Mutating an antibody Fv against a Bacillus DUF1659 domain-containing protein

The target is a DUF1659 domain-containing protein from Bacillus, possibly a single domain of it: MATAIMSSSRLMINYEIGMDGEGNPLYKLKSYPNVKEAATADQLYQVAQALASLTNYSLSSVKRNDVSDLI

The starting Fv, numbered sequentially along each chain: VH: DVQLVESGGGLVQPGGSRKLSCAASGFTFNVYKMHWVRQAPEMGLEWVAYILGGGDNKYYGDTVKGRFTISRDNPKNTLFLQMTSLRSEDTAMYYCARTPITFEGPAGGMDYWGQGTSVTVSS VL: NIMLTQSPSSLAVSAGERVTMSCKSTQSLFRKSNGKNQLAWYQQKPGQSPKLLIYWASTRDSGVPDRFTGSGSGTDFTLTINSVQPEDLAVYYCHQHKKLHTFGGGTKLEIK

Predicted complex (target, then binder):
């Protein structure tokens, strides 16, 4: 019987940062490793908003990316 | 609850100036992209401008470029549209609107709109 | 600049009928980076502000009834109302956000 053990968890924040010369929006993805398994969506969303508030960008999306080992 | 409330409309002479305000509440205003959209009487919608969360990145529709300035006061949760060199074709209901934050990147749609403030440019 | 053409400009139907309206773009609205068409649909009832119905061409916004269906891709998009209700009397706008923002001219729906 295989067991899943979380091996990594990352907070992924996508910002809208501007526009290119052709009118297409530009984005920047920031990734923050070592997210605790117990961290909640509300906690991560509050962190993302706080980080975005320190920038000139707009917050575009917030994701949590989890990877598990099967053993 | 999310609310957007526009104000500052009214009657203005051609060539005149007017500054519209949009008071925002119920969300973390300074991380959202915000828009102005207008609608002339009995006409369709026309996008006017948007501004990114920090206030330094601003973009305009061709019909208002050079005459209108979008801005925001993030501590006061307020969006602005400074209009100058007004023309009769600027007569419209002016809405502020918000672009939502989504899990798959920007939806680009406008999920909340205010009720609008009317600007009439007439001699 | 990307232009949107909506058709028909108006139509009148009886309650319960199926309605289809078109939005055509001068350029593809597909964005490779997210795999989505950058098109939204709005409903504007008389005397009201626009209300978001559909985003990414086919995804209903929260609380929008199942009778509203968005479809299409690239340059050709369709909004379908499968069984029109009296409260659906409105003007419907499409909106592109691939390069800046453009609205279509609208389709006025009347219920007879």
């Amino acid at each position: 019987m295989a067991t899943a053990i979380m091996s990594s968890s990352r907070l992924m924040i996508n910002y809208e940062i501007g526009m290119d010369g052709e009118g297409n929006p530009l984005y920047k993805l920031k990734s923050y490793p070592n997210v605790k398994e117990a961290a909640t969506a509300d906690q991560l969303y509050q962190v993302a908003q706080a980080l975005a508030s320190l920038t000139n960008y707009s917050l575009s999306s917030v994701k949590r990316n989890d990877v598990s080992d099967l053993i | 609850d999310v609310q957007l409330v526009e104000s500052g409309g009214g009657l203005v002479q051609p060539g005149g100036s007017r500054k519209l305000s949009c008071a925002a509440s119920g969300f973390t205003f300074n991380v959202y992209k915000m828009h102005w959209v207008r609608q002339a009487p009995e006409m369709g919608l026309e996008w006017v401008a948007y501004i990114l969360g920090g206030g330094d990145n601003k973009y305009y529709g061709d019909t208002v470029k050079g005459r209108f300035t979008i801005s925001r006061d993030n501590p006061k949760n307020t969006l602005f549209l400074q209009m100058t060199s007004l023309r009769s074709e600027d007569t419209a209901m002016y809405y502020c609107a918000r672009t939502p934050i989504t899990f798959e990147g920007p939806a680009g749609g406008m999920d909340y709109w205010g009720q609008g403030t009317s600007v009439t440019v007439s001699s | 600049n990307i232009m949107l053409t909506q058709s028909p400009s108006s139509l009148a139907v009886s309650a319960g009928e199926r309605v289809t309206m078109s939005c055509k773009s001068t350029q593809s609205l597909f964005r490779k980076s997210n795999g989505k068409n950058q098109l939204a649909w709005y409903q504007q009832k008389p005397g009201q502000s626009p209300k978001l119905l559909i985003y990414w061409a086919s995804t209903r916004d929260s609380g929008v009834p199942d009778r509203f269906t968005g479809s299409g891709s690239g340059t050709d998009f369709t909004l379908t109302i499968n069984s029109v209700q009296p409260e659906d009397l409105a003007v419907y706008y499409c909106h592109q956000h691939k390069k800046l923002h453009t609205f279509g001219g609208g389709t006025k729906l009347e219920i007879k």

All structures and binding effects here are computed predictions, not measurements.

Q: Judge the variant with valine in place of light-chain Leu100: does binding to the target drop?

A: No, it is predicted to climb. Like leucine, this CDR-L3 valine rests against target Met19 and makes a backbone hydrogen bond with target Gly23, but it also nestles against that glycine. A shorter hydrophobic side chain may fit more snugly, although heavy-chain contacts shift too. This variant becomes the baseline.

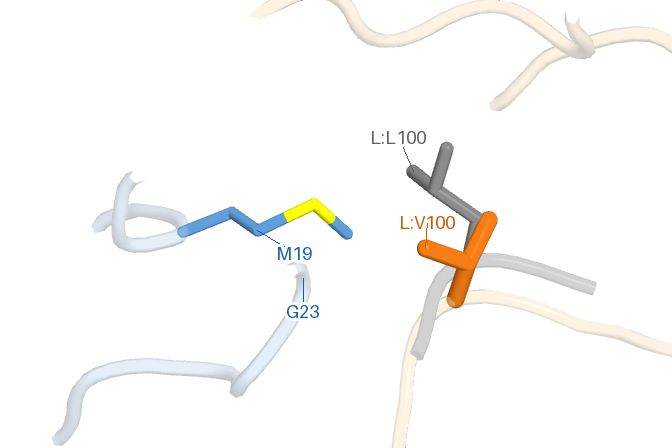
Valine in place of light-chain Leu100 beside target Met19 and Gly23, with the old side chain gray, the new one orange and target residues blue. Each close-up shows one of several predicted models, with close polar atoms joined by dashes; the discussion ignores those that don't recur across predictions.

Q: Would arginine in place of heavy-chain Lys33, serine in place of Asn57 and glutamate in place of Pro106 make the binder better?

A: Probably not; it looks worse. Arginine preserves the salt bridge to target Glu16 and adds a backbone hydrogen bond to target Ser58. Serine stays peripheral, and glutamate inherits proline's contact with target Tyr27. Heavy-chain Leu52 loses touch with target Ser58, but no single culprit emerges.

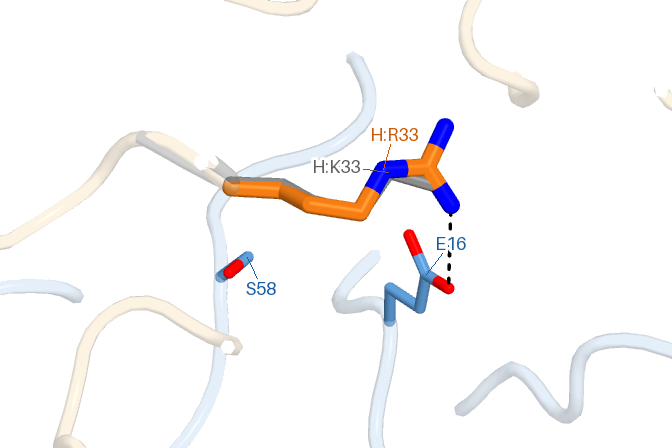
Arginine in place of heavy-chain Lys33, with target Glu16 and Ser58.

Q: How would you describe the impact on binding of tyrosine in place of heavy-chain Asn57?

A: Negative, most likely. The CDR-H2 asparagine only grazes the target, whereas the new ring leans against the target's own Tyr57. Elsewhere, heavy-chain Asp56 regains a hydrogen bond to target Asn56, while heavy-chain Tyr32 loses one to target Tyr45. Extra contact at the edge does not guarantee a better overall fit.

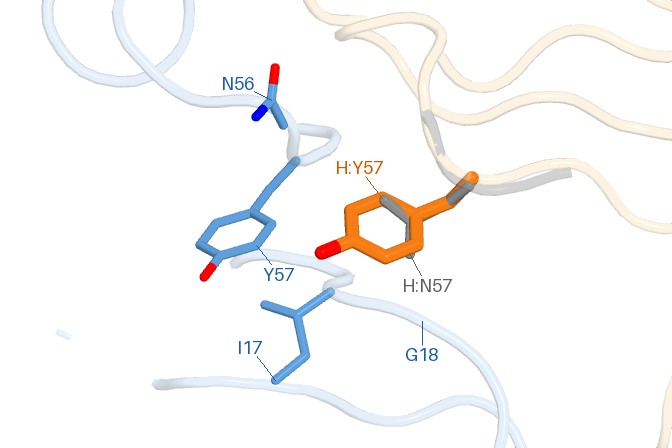
Tyrosine in place of heavy-chain Asn57, with target Ile17, Gly18, Asn56 and Tyr57.

Q: For binding to the target, is asparagine in place of heavy-chain Tyr50 an upgrade or a downgrade?

A: A predicted downgrade. The CDR-H2 tyrosine lies against target Met19, while asparagine makes no lasting contact. Methionine pairs well with aromatic rings, and a short polar amide is probably a poor substitute.

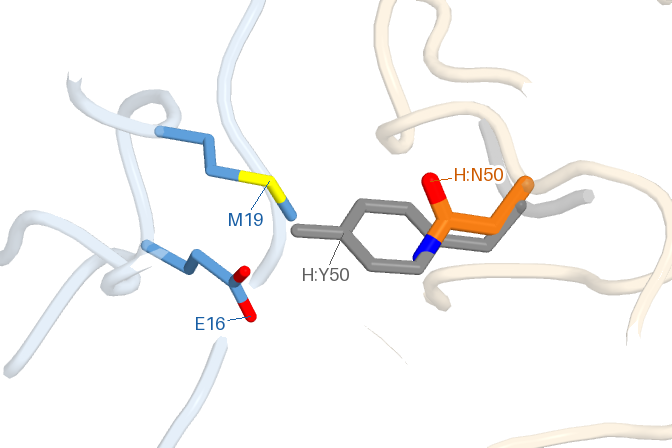
Asparagine in place of heavy-chain Tyr50, with target Glu16 and Met19.

Q: Is binding to the target worse or better with alanine in place of heavy-chain Ile101?

A: Worse, by prediction. This CDR-H3 isoleucine fits against target Tyr45, Leu59 and Ser61. Alanine touches target Leu59 and Ser60 and reaches Tyr45 through a backbone hydrogen bond, but its methyl group probably covers too little of this largely hydrophobic patch.

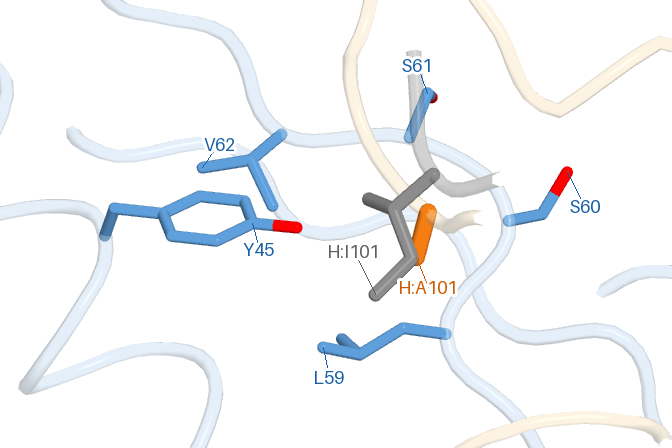
Alanine in place of heavy-chain Ile101, with target Tyr45, Leu59, Ser60, Ser61 and Val62.

Q: Is serine in place of heavy-chain Gly105 harmful or helpful?

A: Helpful, the predictions suggest. Glycine merely skims the target, whereas this CDR-H3 serine hydrogen-bonds to target Asn14, Ser60 and Ser61 and touches Tyr27. Neighbouring heavy-chain Glu104 also gains a salt bridge to target Lys63. A small hydroxyl seems well matched to these polar strand residues, and it joins the baseline.

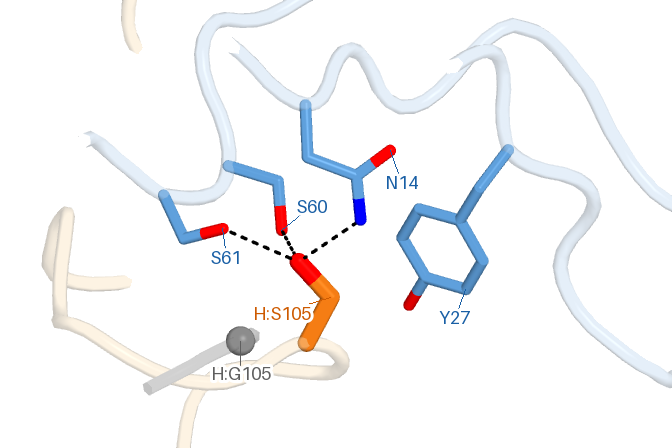
Serine in place of heavy-chain Gly105, with target Asn14, Tyr27, Ser60 and Ser61.

Q: Judge the variant with glycine in place of heavy-chain Ala107: does binding drop?

A: Yes, it is expected to drop. Both residues only brush target Ser60, but heavy-chain Ser105 loses target Asn14 and Tyr27, and the heavy-chain Glu104 salt bridge disappears. In this version of CDR-H3, alanine may help hold its neighbours in position.

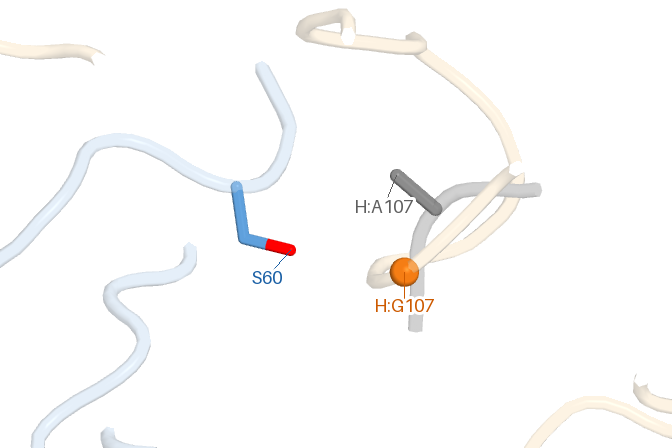
Glycine in place of heavy-chain Ala107, near target Ser60.

Q: Would serine in place of heavy-chain Gly53, tyrosine in place of Asp56 and glycine in place of Phe103 improve the binder?

A: Probably not; it looks worse. Serine adds a hydrogen bond to the backbone of target Tyr57, but tyrosine gives up aspartate's hydrogen bond to target Asn56. Heavy-chain position 103 stays marginal, and the salt bridge to target Lys63 goes. The blame cannot be apportioned.

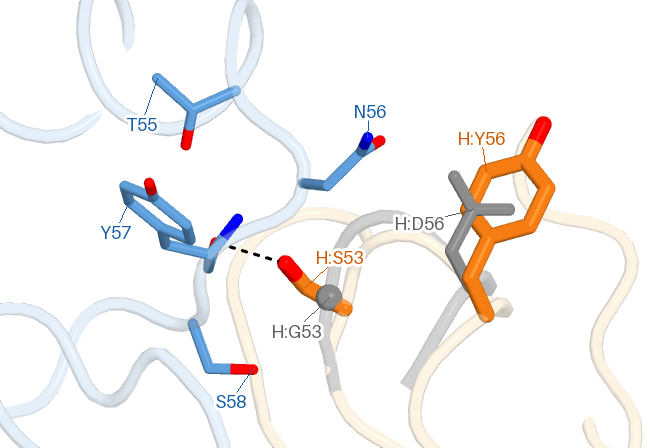
Serine in place of heavy-chain Gly53 and tyrosine in place of Asp56, with target Thr55, Asn56, Tyr57 and Ser58.

Q: How would you describe the impact of glutamine in place of heavy-chain Tyr32, leucine in place of Ile101 and aspartate in place of Ser105?

A: Strongly negative, most likely. Glutamine, like tyrosine, makes little contact here, and leucine touches target Tyr45 and Ser60 as well as Leu59. Aspartate trades serine's hydrogen bonds for a salt bridge to target Lys63. That exchange is a plausible cost, though it is not tested alone.

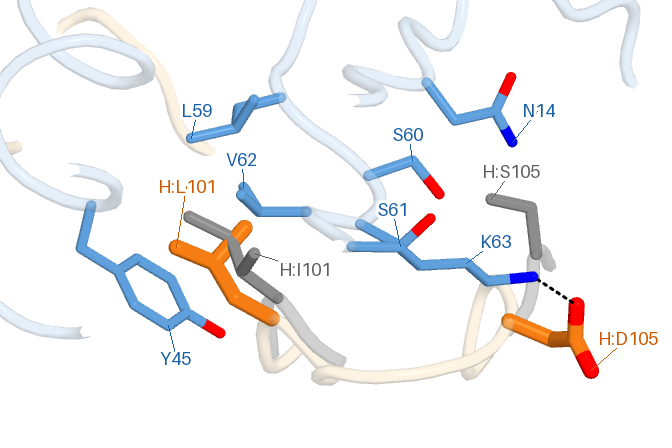
Leucine in place of heavy-chain Ile101 and aspartate in place of Ser105, with target Asn14, Tyr45 and Leu59 through Lys63.

Q: Is the variant with serine in place of heavy-chain Asp56 and glycine in place of both Ser105 and Pro106 an upgrade or a downgrade?

A: A computed downgrade. The new serine loses the hydrogen bond to target Asn56, and neither glycine keeps hold of the target. Heavy-chain Thr102 also loses its backbone bond with target Val62, perhaps because consecutive glycines loosen CDR-H3.

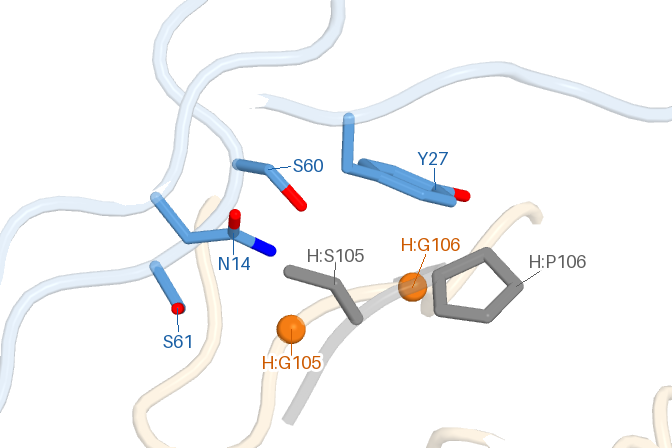
Glycine in place of heavy-chain Ser105 and Pro106, with target Asn14, Tyr27, Ser60 and Ser61.

Q: Is binding worse or better with leucine in place of heavy-chain Glu104?

A: Neither; it is predicted to stay about the same. Leucine forfeits the salt bridge to target Lys63 and only skims the surface, suggesting that this charge pair contributes little. The baseline keeps glutamate.

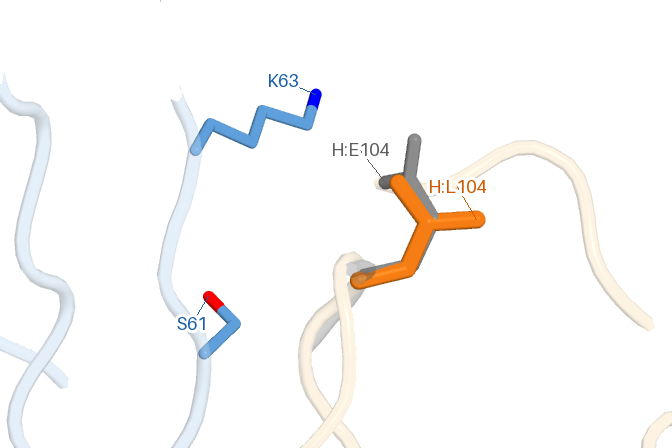
Leucine in place of heavy-chain Glu104, with target Ser61 and Lys63.

Q: Are alanine in place of heavy-chain Val31, phenylalanine in place of Asp56 and asparagine in place of Ser105 together harmful or helpful?

A: Very harmful, as modelled. In CDR-H1, alanine keeps the backbone bond with target Leu59 but loses valine's packing against target Gln49, Ala52, Ser53 and Leu59. Phenylalanine touches target Asn56 without hydrogen bonding, and asparagine fails to reproduce serine's network. Any of these losses could contribute.

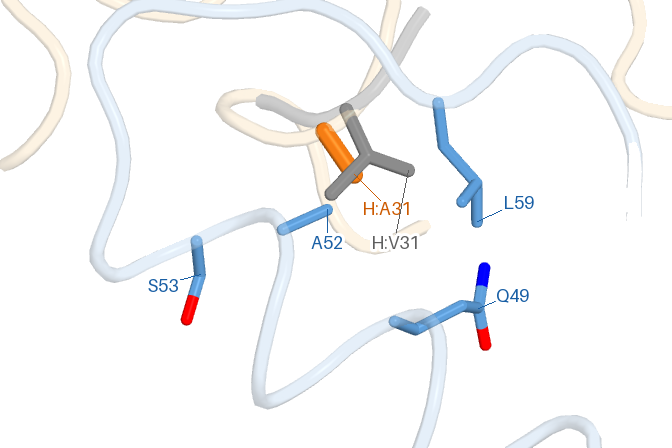
Alanine in place of heavy-chain Val31, with target Gln49, Ala52, Ser53 and Leu59.

Q: Judge the variant with aspartate in place of light-chain Val100: does binding drop?

A: Yes, the predicted drop is steep. The backbone bond with target Gly23 survives, but the packing against Gly23 and Met19 vanishes, and some CDR-H3 contacts go too. A carboxylate probably suits the methionine much less than valine or leucine does.

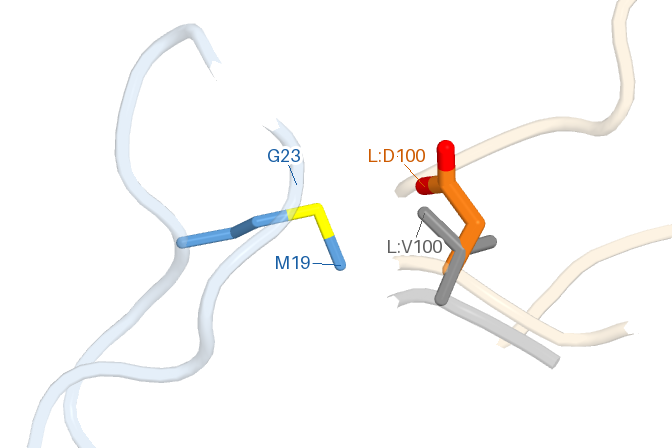
Aspartate in place of light-chain Val100, with target Met19 and Gly23.

Q: Would methionine in place of heavy-chain Gly53, asparagine in place of Ser105 and phenylalanine in place of Pro106 make the binder better?

A: Probably not; it looks far worse. The baseline residues engage target Ser58 and the patch around Asn14, Tyr27 and Ser60. All the replacements are larger, so crowding is conceivable, but the modelled complex is too uncertain to reveal a cause.

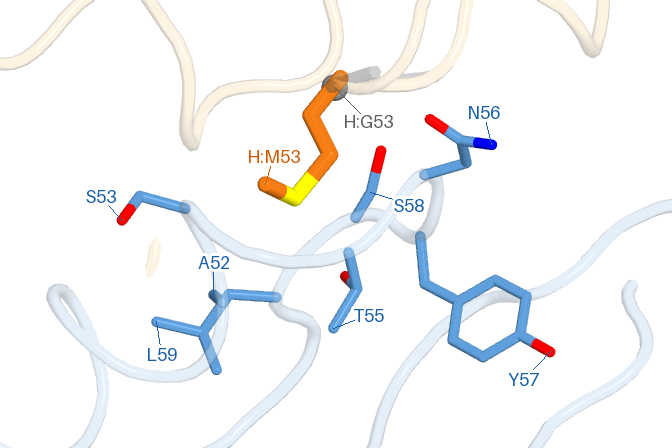
Methionine in place of heavy-chain Gly53, with target Ala52, Ser53 and Thr55 through Leu59.

Q: How would you describe the impact of alanine in place of light-chain Lys99?

A: Strongly negative, most likely. The CDR-L3 lysine lies along target Gly23 and Asn24, which alanine hardly reaches, and light-chain Val100 loses target Met19 as well. With no salt bridge seen, lysine's length may be what counts.

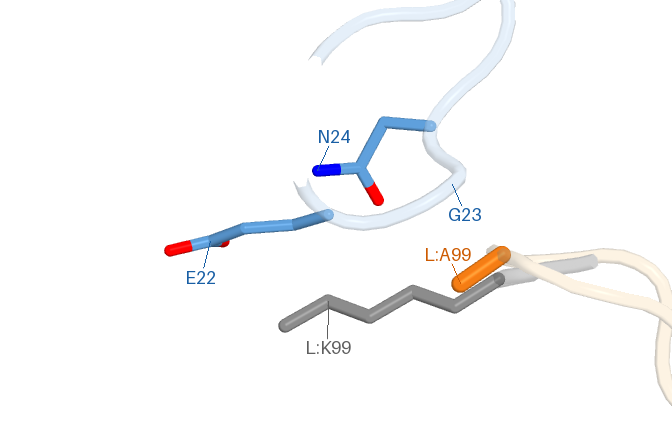
Alanine in place of light-chain Lys99, with target Glu22, Gly23 and Asn24.

Q: Is the variant with methionine in place of heavy-chain Pro100 and glycine in place of both Glu104 and Ala107 an upgrade or a downgrade?

A: A predicted upgrade, and all three enter the baseline. Heavy-chain positions 100 and 107 remain largely off the target, while Gly104 exchanges the salt bridge for backbone hydrogen bonds with target Ser61 and Val62. Heavy-chain Phe103 now meets target Tyr45 and Val62, and heavy-chain Pro106 meets target Ser60, though heavy-chain Ser105 loses target Asn14 and Tyr27. CDR-H3 seems to reseat itself. No mutation earns sole credit, and since heavy-chain Gly107 alone looked harmful, context appears to matter.

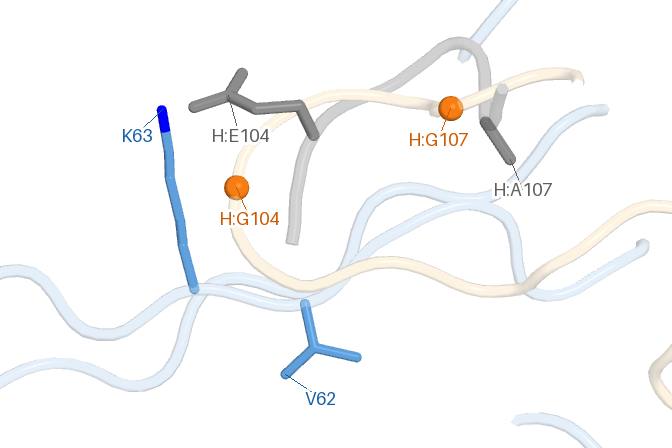
Glycine in place of heavy-chain Glu104 and Ala107, with target Val62 and Lys63 and the old binder overlaid on the new pose.

Q: Is binding worse or better with glutamate in place of heavy-chain Gly109?

A: Worse, in the prediction. Neither residue has a lasting target contact, yet heavy-chain Phe103 loses target Val62 and heavy-chain Pro106 loses target Ser60. Glycine may permit a CDR-H3 shape that glutamate disturbs.

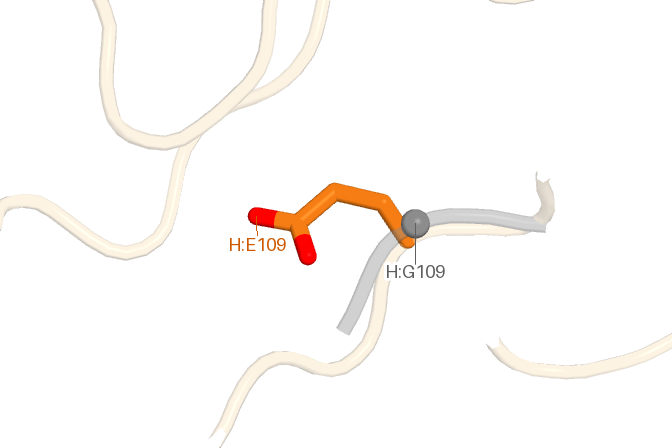
Glutamate in place of heavy-chain Gly109, with no target residue close enough to draw.

Q: Are leucine in place of heavy-chain Asn57 and valine in place of both Phe103 and Pro106 harmful or helpful?

A: Harmful, the modelling suggests. Leucine stays peripheral, and heavy-chain Val106 adds contact with target Asn14. However, heavy-chain Val103 loses the ring's packing against target Tyr45 and Val62, and heavy-chain Gly104 loses its backbone bonds. Those losses may outweigh the gains.

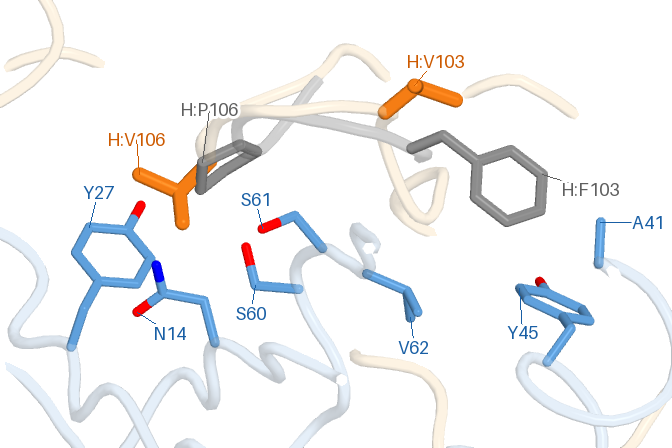
Valine in place of heavy-chain Pro106 and Phe103, with target Asn14, Tyr27, Ala41, Tyr45, Ser60, Ser61 and Val62.

Q: Which design is best overall?

A: The one carrying light-chain Val100 and heavy-chain Met100, Gly104, Ser105 and Gly107. It is predicted to bind far better than the start, with moderate confidence in its interface.

Its sequence is: VH: DVQLVESGGGLVQPGGSRKLSCAASGFTFNVYKMHWVRQAPEMGLEWVAYILGGGDNKYYGDTVKGRFTISRDNPKNTLFLQMTSLRSEDTAMYYCARTMITFGSPGGGMDYWGQGTSVTVSS VL: NIMLTQSPSSLAVSAGERVTMSCKSTQSLFRKSNGKNQLAWYQQKPGQSPKLLIYWASTRDSGVPDRFTGSGSGTDFTLTINSVQPEDLAVYYCHQHKKVHTFGGGTKLEIK

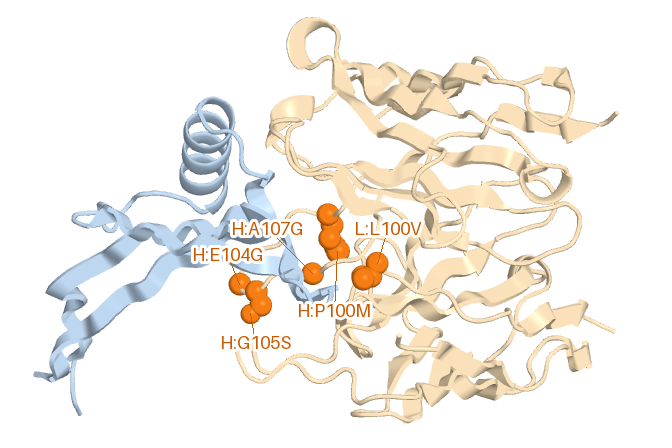
The whole final complex, with the target pale blue, the binder pale orange and the side chains that differ from the start as orange spheres.

Q: What does this target want from a binder?

A: The predictions favor hydrophobic cover for target Met19, from an aromatic ring at heavy-chain 50 and a compact valine at light-chain 100, with a long side chain at light-chain 99 along target Gly23 and Asn24. Around target Leu59 and Tyr45, they favor hydrophobic bulk from heavy-chain Val31, Ile101 and Phe103, although only Ile101 is tested alone.

Along the target strand from Ser58 to Val62, the favored design makes backbone hydrogen bonds through heavy-chain Val31, Gly53, Thr102 and Gly104. It also keeps heavy-chain Lys33 paired with target Glu16 and heavy-chain Pro106 against target Tyr27, whereas a salt bridge to target Lys63 looks dispensable. Serine is preferred at heavy-chain 105, though its contacts vary with the loop around it.

The predictions disfavor charged or short polar residues beside target Met19, alanine at heavy-chain 101 or light-chain 99, tyrosine at heavy-chain 57 and glutamate at heavy-chain 109, where even a residue away from the target seems to influence the fit of CDR-H3.